# A nanobody against the XisI protein, mutation by mutation

The target was the XisI protein from the Terrabacteria group: MDSLTNQYRQIIKKILEEYGDFLGNDEQVKVELVLDEKNDRYLLVETGWKNGYRIYGSLLHLDLIDGKVWIQHDGTEEGIANDLVAAGIPKGHIILGFKAPDVRKYTEFAVF

The starting binder was a nanobody (VHH): QLQLVESGGGLVQAGGSLRLSCTASGRTFAMGWFRQGPGKEREFVALIRWSLGLTYYADSVKGRFTISRDNAKNTLYLQMNSLKSEDTAVYYCAARNTVYKDRLEEDYWGKGTRVTVSS

Computed backbone of the complex, before any changes:
Amino acid sequence: MDSLTNQYRQIIKKILEEYGDFLGNDEQVKVELVLDEKNDRYLLVETGWKNGYRIYGSLLHLDLIDGKVWIQHDGTEEGIANDLVAAGIPKGHIILGFKAPDVRKYTEFAVF
Amino acid sequence: QLQLVESGGGLVQAGGSLRLSCTASGRTFAMGWFRQGPGKEREFVALIRWSLGLTYYADSVKGRFTISRDNAKNTLYLQMNSLKSEDTAVYYCAARNTVYKDRLEEDYWGKGTRVTVSS
């Protein structure tokens, strides 16, 4: 349903923006939000240089596919799945994409 | 160093209400309340995401306790209604200013405020 999918898009964007706003004061490591609503791909990527080392990687990577939120990567302490549930997305519409398909059945979340 | 100062604890009759406050000295990502009853381990009570205002509650307090914040005063609140004897505990304000799961715990804690619920 387009209305529900749009609600999920807004939830995902707001949560990623909160993380980005909190992190965005680091002078050495930039936070880049990739909010691609056309393809429903949502990433928070860190880039920069710290103490001579290249910093590059995603903190968060979420896809919205067929009305469900796939968590492809989650580097947060709190767990982005819990944030999505608190914001109103049912557990049955959240997939822990970072877990192997045969392991997902042992979670409270959807397998697919 | 982030500092947290709780207030508002006290003695209250069962069925009564109490409001706890916690003032933070600096910016936080999330703030919350934990409690430790006599002879028990510290347990989660409630948490609020500072910017978005998303709230999380332990099942044992849902519908009775309300967490809130005042951004201008940098102050966290816990409104506790319909208090029961099992709510007797030292209540600790906690704050987190990191988001990374692969780092050492960087939670900040207040010294706690005692709540005693009499029958």

Residues are numbered sequentially along each chain, without an antibody numbering scheme. All structures and binding effects described here were predicted by computation, and none was measured.

The site combined a helical stretch carrying Glu18, Tyr19, Phe22 and Leu23, a loop from Asp74 to Glu77, and a second helical stretch carrying Asp83, Ala86 and Ala87. In the starting binder, Phe29 and Val99 lay against target Tyr19 and Phe22, while Tyr100 reached the target's strand residues Glu46 and Leu59. Binder Arg49 formed salt bridges with target Glu18 and Asp83, and binder Arg96 formed one with Glu78.

## Round 1: Ser51 to His

Mutating binder Ser51 to His lowered predicted affinity, and the starting design remained the current lead. The serine had only grazed target Glu18. The variant could not be placed reliably, so crowding by the larger imidazole ring is only a possible explanation.

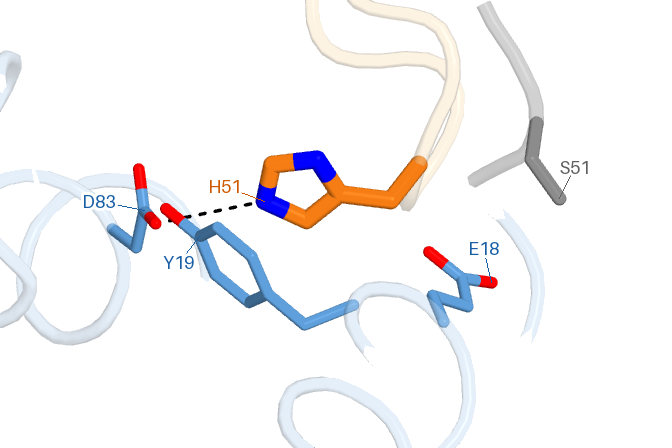
Ser51 to His, with the old side chain in gray, the new one in orange and target Glu18, Tyr19 and Asp83 in blue. Here and below, any dashes link polar atoms that lie close in one sampled model; the text counts only contacts that most of the models share.

## Round 2: Arg96 to Leu

With Arg96 to Leu, the design came out far ahead in the prediction and became the current lead. The arginine had rested against target Glu77 and paired with Glu78, whereas the leucine made no lasting contact. Elsewhere, binder Asn97 settled against target Phe22, Tyr100 traded target Glu46 for Gly75 and Thr76, and Leu52 lost its backbone hydrogen bond to target Glu18.

An exposed salt bridge may contribute little, because both charges must shed water to form it. The shorter, nonpolar leucine may also have let the binding loop sit more comfortably.

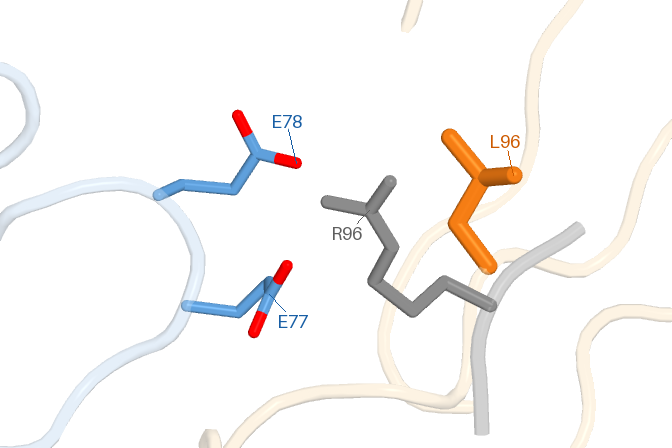
Arg96 to Leu beside target Glu77 and Glu78.

## Round 3: Ala30 to Ser, Thr98 to Ser and Arg103 to Ser

Changing Ala30, Thr98 and Arg103 all to Ser gave a design that ranked far worse and was dropped. In the current lead, Ala30 had no stable contact, Thr98 brushed target Glu77, and Arg103 formed a salt bridge with target Glu46. Removing that charge pair is a plausible cause, but three residues changed together and no dependable complex emerged.

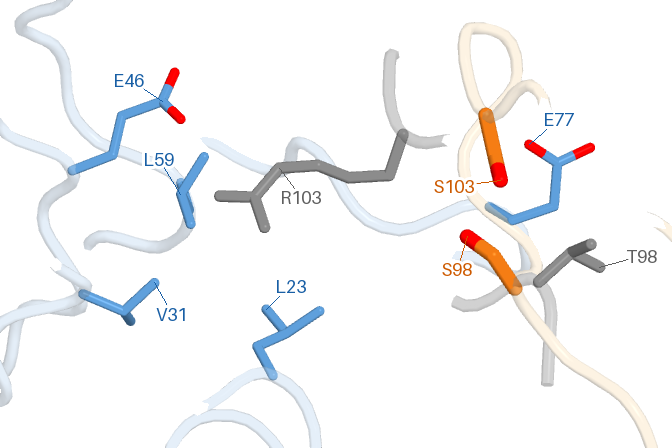
Arg103 to Ser and Thr98 to Ser, overlaid on the earlier pose, with target Leu23, Glu46, Leu59 and Glu77.

## Round 4: Glu105 to Asp

Glu105 to Asp left predicted affinity essentially unchanged and was not adopted. Neither residue held a contact with the target, so shortening the side chain while keeping its charge apparently mattered little.

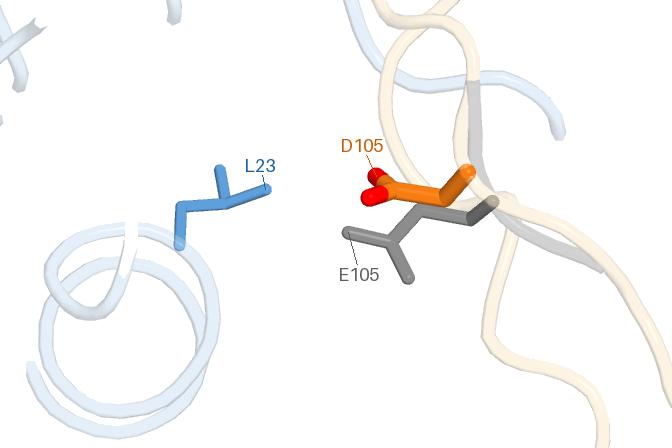
Glu105 to Asp, shown with target Leu23.

## Round 5: Ser51 to Gly and Leu96 to Arg

The pairing of Ser51 to Gly with Leu96 to Arg came out behind in the prediction, and the current lead stood. Ser51 had by now been resting against target Glu18; Gly51 and its neighbor Leu52 made backbone hydrogen bonds to that residue. Arg96 recovered its salt bridge to target Glu78, while the packing gained by binder Asn97 and Tyr100 in round 2 disappeared. Given that earlier result, the returning arginine was the likelier liability.

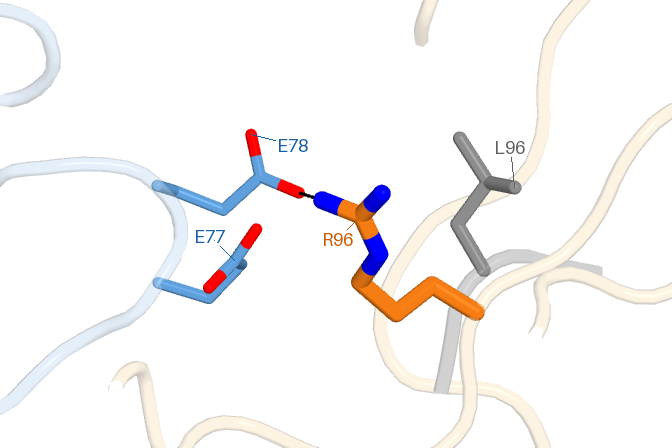
Leu96 to Arg beside target Glu77 and Glu78.

## Round 6: Arg27 to Gly, Tyr56 to Phe and Tyr100 to Thr

A variant carrying Arg27 to Gly, Tyr56 to Phe and Tyr100 to Thr was expected to be a much weaker binder and was discarded. Arg27 had held target Phe22 through packing and a hydrogen bond to its backbone. Tyr56 had hydrogen-bonded to target Asp83, and Tyr100 had touched target Tyr19, Leu23, Leu59, Gly75 and Thr76. The variant lacked a long side chain, a hydroxyl and an aromatic ring at once, and its binding mode was uncertain, so the losses could not be apportioned.

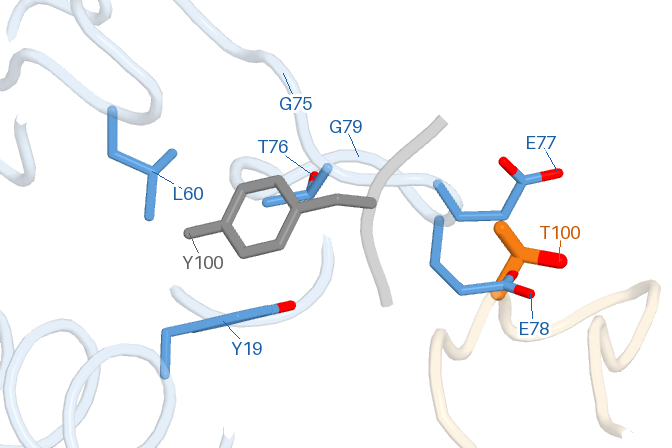
Tyr100 to Thr, overlaid on the earlier pose, with target Tyr19, Leu60 and Gly75 through Gly79.

## Round 7: Ser51 to Tyr and Asn97 to Phe

Predicted affinity decreased sharply with Ser51 to Tyr and Asn97 to Phe, and neither was kept. Ser51 had lain against target Glu18, and Asn97 against target Phe22. No convincing arrangement was found for the variant. Either ring may have been too large for a space that a small polar residue already filled.

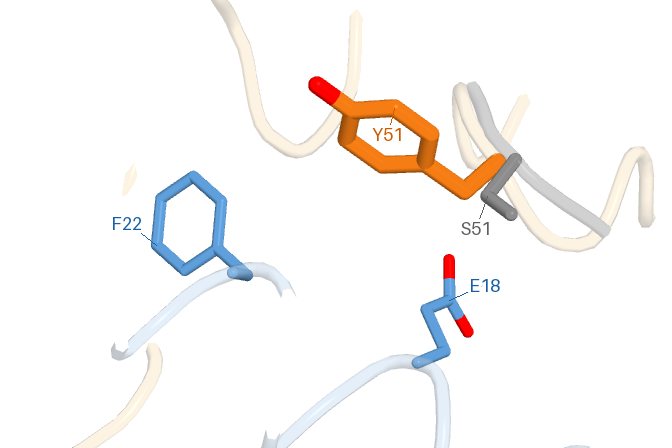
Ser51 to Tyr near target Glu18 and Phe22.

## Round 8: Thr28 to Ile and Ser51 to Gly

Together, Thr28 to Ile and Ser51 to Gly ranked better, and both entered the current lead. Position 28 only skimmed target Phe22 before and after. Gly51 replaced packing against target Glu18 with a backbone hydrogen bond, and Leu52 added another. Binder Arg27 gained a hydrogen bond to the backbone of target Asp21 and Thr98 closed on target Glu77, although Tyr100 left target Gly75 and Thr76.

Having no side chain, glycine may let the backbone turn toward the Glu18 carboxylate. The same two bonds appeared in round 5, but the benefit here cannot be separated from that of Ile28.

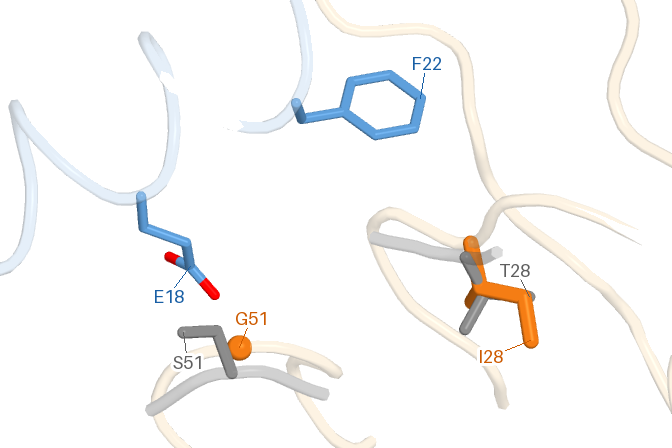
Ser51 to Gly and Thr28 to Ile with target Glu18 and Phe22.

## Round 9: Glu106 to Tyr

Glu106 to Tyr fell far behind in the prediction and was rejected. The glutamate had made no persistent contact, and the tyrosine scarcely reached target Glu78. Binder Leu54 gained contact with target Asp83, but Asn97, Thr98 and Arg103 lost their hold on target Phe22, Glu77 and Glu46, respectively. Glu106 may therefore have supported the binding loop from within the nanobody.

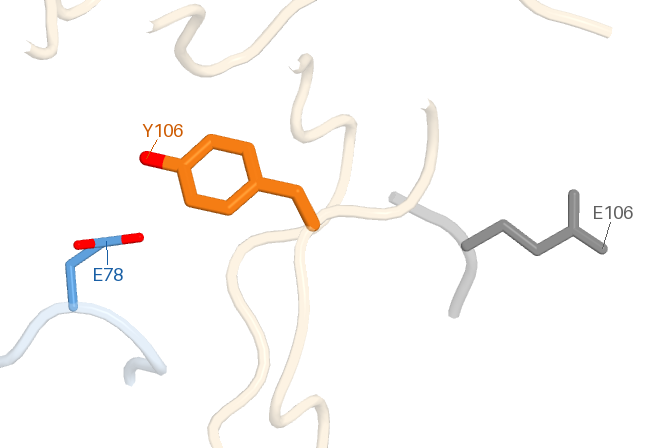
Glu106 to Tyr near target Glu78, with the old binder superimposed on the new pose.

## Round 10: Thr98 to Ser

With Thr98 to Ser, the design ranked about level with the current lead, which was retained. Losing the methyl group loosened contact with target Glu77, while binder Lys101 gained packing against target Gly75 and a hydrogen bond to the backbone of Asp74. These changes may have offset each other.

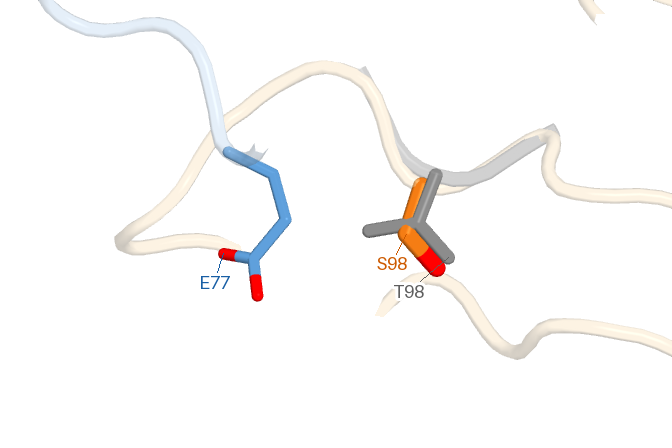
Thr98 to Ser beside target Glu77.

## Round 11: Leu54 to Phe and Asn97 to Ser

Predicted affinity was much lower after Leu54 to Phe and Asn97 to Ser, so the pair was set aside. Leu54 had sat against target Ala87, and Asn97 against target Phe22; the variant had no well-defined placement. Extra bulk against the helix, shorter reach toward Phe22, or both could have been responsible.

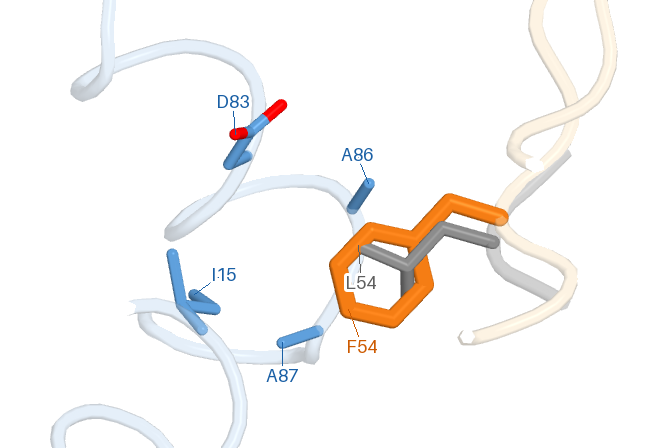
Leu54 to Phe among target Ile15, Asp83, Ala86 and Ala87.

## Round 12: Tyr56 to His, Tyr100 to Ile and Lys101 to Arg

The combination of Tyr56 to His, Tyr100 to Ile and Lys101 to Arg ranked worse and was not carried forward. His56 lost the tyrosine's contacts with target Asp83 and Ala86. Ile100 still met target Leu23 and Leu59 and added Thr76, but had no hydroxyl to offer Glu46. Arg101 engaged the target loop from Asp74 to Glu77 more extensively than lysine had, while binder Thr98 and Val99 lost some packing. Any gain from the arginine seems to have been outweighed by the losses.

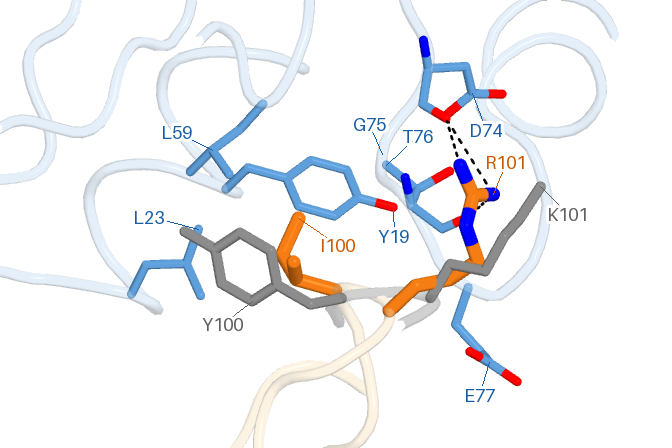
Tyr100 to Ile and Lys101 to Arg with target Tyr19, Leu23, Leu59 and Asp74 through Glu77.

## Round 13: Thr98 to Ser, Leu104 to Pro and Glu105 to Asp

Predicted affinity increased with Thr98 to Ser, Leu104 to Pro and Glu105 to Asp, making this design the current lead. As in round 10, Ser98 eased away from target Glu77 and Lys101 gained contacts with target Asp74 and Gly75. Positions 104 and 105 had no stable target contact before or after, so the contacts did not explain the gain.

Ser98 and Asp105 had each been neutral alone. Proline restricts the backbone and may have steadied the loop, although it was not tested separately and the three could have acted jointly.

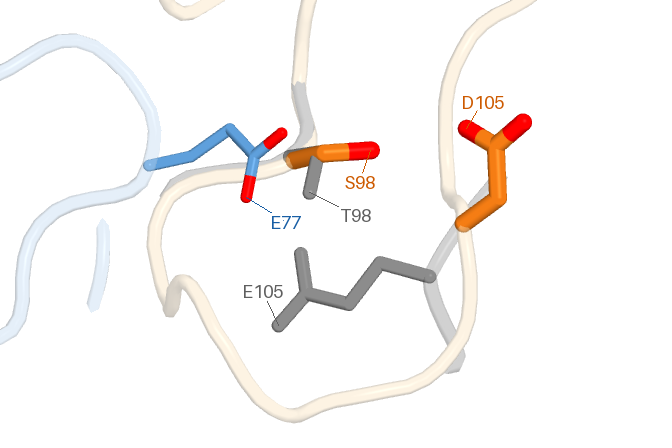
Thr98 to Ser and Glu105 to Asp with target Glu77.

## Round 14: Ala30 to Ser, Gly51 to Ser and Ser98 to Thr

Ala30 to Ser, Gly51 to Ser and Ser98 to Thr produced what was expected to be a weaker binder, leaving the current lead in place. Ser30 made a glancing contact with target Glu78, and Thr98 again leaned on target Glu77. Ser51 touched target Glu18 but lacked glycine's backbone hydrogen bond. This fitted a preference for Gly51, though a cost from Ser30 could not be excluded.

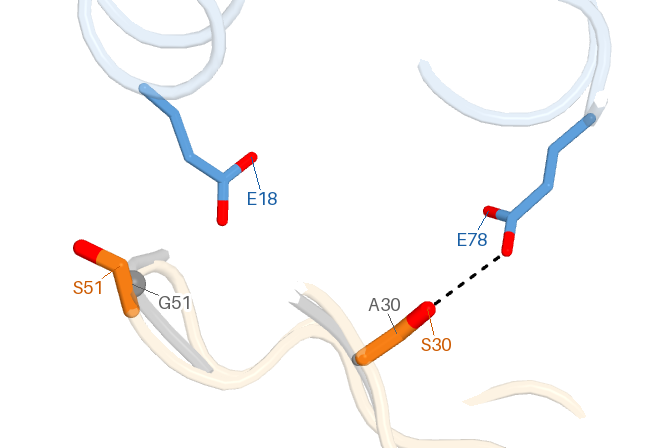
Gly51 to Ser and Ala30 to Ser with target Glu18 and Glu78.

## Round 15: Leu54 to Tyr and Ser98 to Tyr

The design with Leu54 to Tyr and Ser98 to Tyr ranked far worse and was dropped. Tyr54 spread across target Ala86 and Ala87, while binder Tyr56 lost both Ala86 and its hydrogen bond to Asp83, suggesting that one ring displaced the other. Binder Arg49 also lost its packing against target Glu18. Tyr98 lay against target Glu77, but binder Asp105 now approached that same acid, possibly adding repulsion.

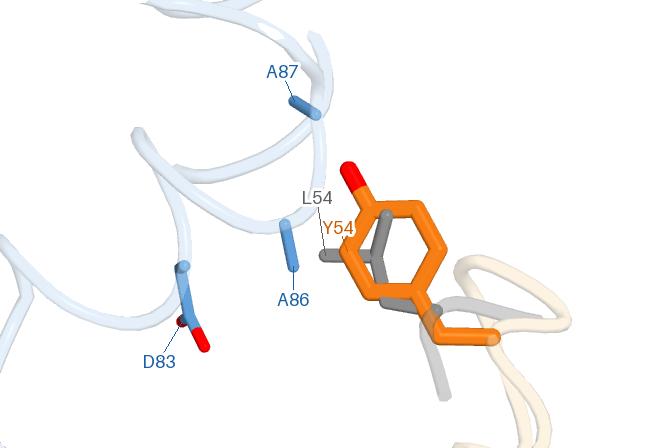
Leu54 to Tyr beside target Asp83, Ala86 and Ala87.

## Round 16: Glu106 to Tyr

Applied to the current lead from round 13, Glu106 to Tyr greatly decreased predicted affinity and was not kept. Neither residue engaged the target, yet binder Asn97 lost contact with target Phe22, as in round 9. The repeat strengthened the case for an indirect effect on the loop, though this contact alone hardly explained so large a drop.

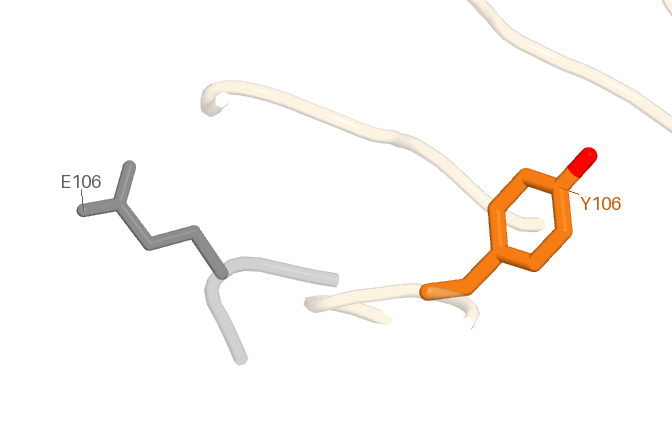
Glu106 to Tyr, with the old binder superimposed on the new pose and no target residue near enough to draw.

## Round 17: Leu54 to Glu

Leu54 to Glu came out far behind in the prediction, and leucine stayed. It had offered target Ala87 a nonpolar partner, whereas the glutamate variant could not be positioned with confidence. A carboxylate would probably be costly to bury there and might be repelled by target Asp83.

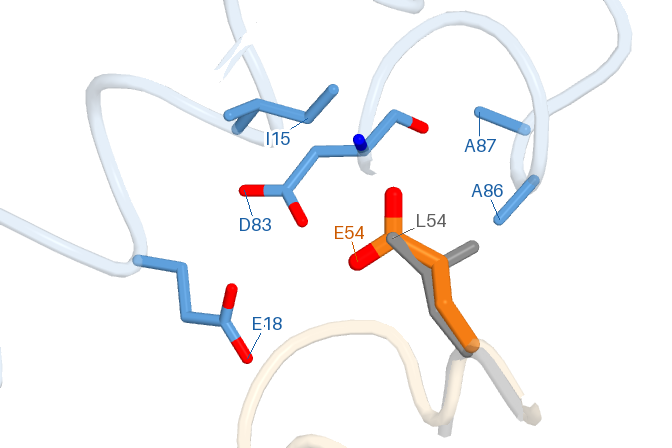
Leu54 to Glu, overlaid on the earlier pose, with target Ile15, Glu18, Asp83, Ala86 and Ala87.

## The final design

The best design overall came from round 13: QLQLVESGGGLVQAGGSLRLSCTASGRIFAMGWFRQGPGKEREFVALIRWGLGLTYYADSVKGRFTISRDNAKNTLYLQMNSLKSEDTAVYYCAALNSVYKDRPDEDYWGKGTRVTVSS

It carried Thr28 to Ile, Ser51 to Gly, Arg96 to Leu, Thr98 to Ser, Leu104 to Pro and Glu105 to Asp. It ranked far better than the start, and its interface was predicted with moderate confidence.

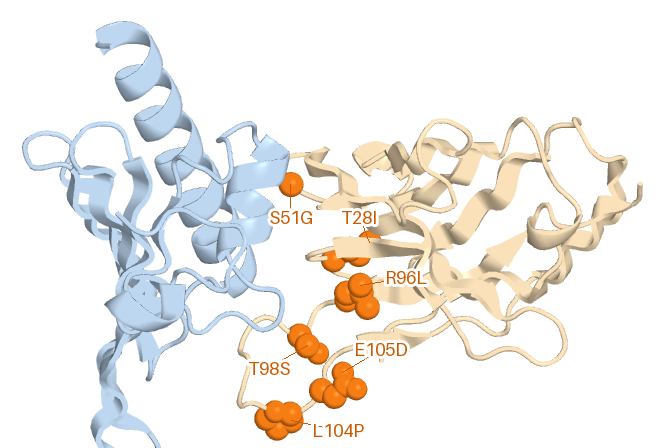
The final complex, with the target in pale blue, the binder in pale orange and side chains that differ from the start as orange spheres.

## What this target wants from a binder

The predictions favored nonpolar cover for target Tyr19, Phe22 and Leu23, supplied by binder Phe29, Val99 and Tyr100, with Arg27 and Asn97 also against Phe22 and Leu52 against Ile15. The surrounding acids had polar partners: binder Arg49 for Glu18 and Asp83, Tyr56 for Asp83, and Tyr100 and Arg103 for Glu46. Binder Val99 and Lys101 hydrogen-bonded to the target loop's backbone. None of these binder residues was mutated alone, so their individual importance is inferred.

The predictions also favored glycine at binder position 51, on evidence from combined mutations, and a medium-sized nonpolar side chain at 54. Leucine was strongly preferred to arginine at 96 despite the lost salt bridge. Away from direct contact, Glu106 was preferred to tyrosine, and Pro104 was favorable alongside Ser98 and Asp105.

The changes to avoid, by the same predictions, were rings at 51, an acid or probably an aromatic ring at 54, and combinations that replaced Asn97, Arg103 or the interface tyrosines.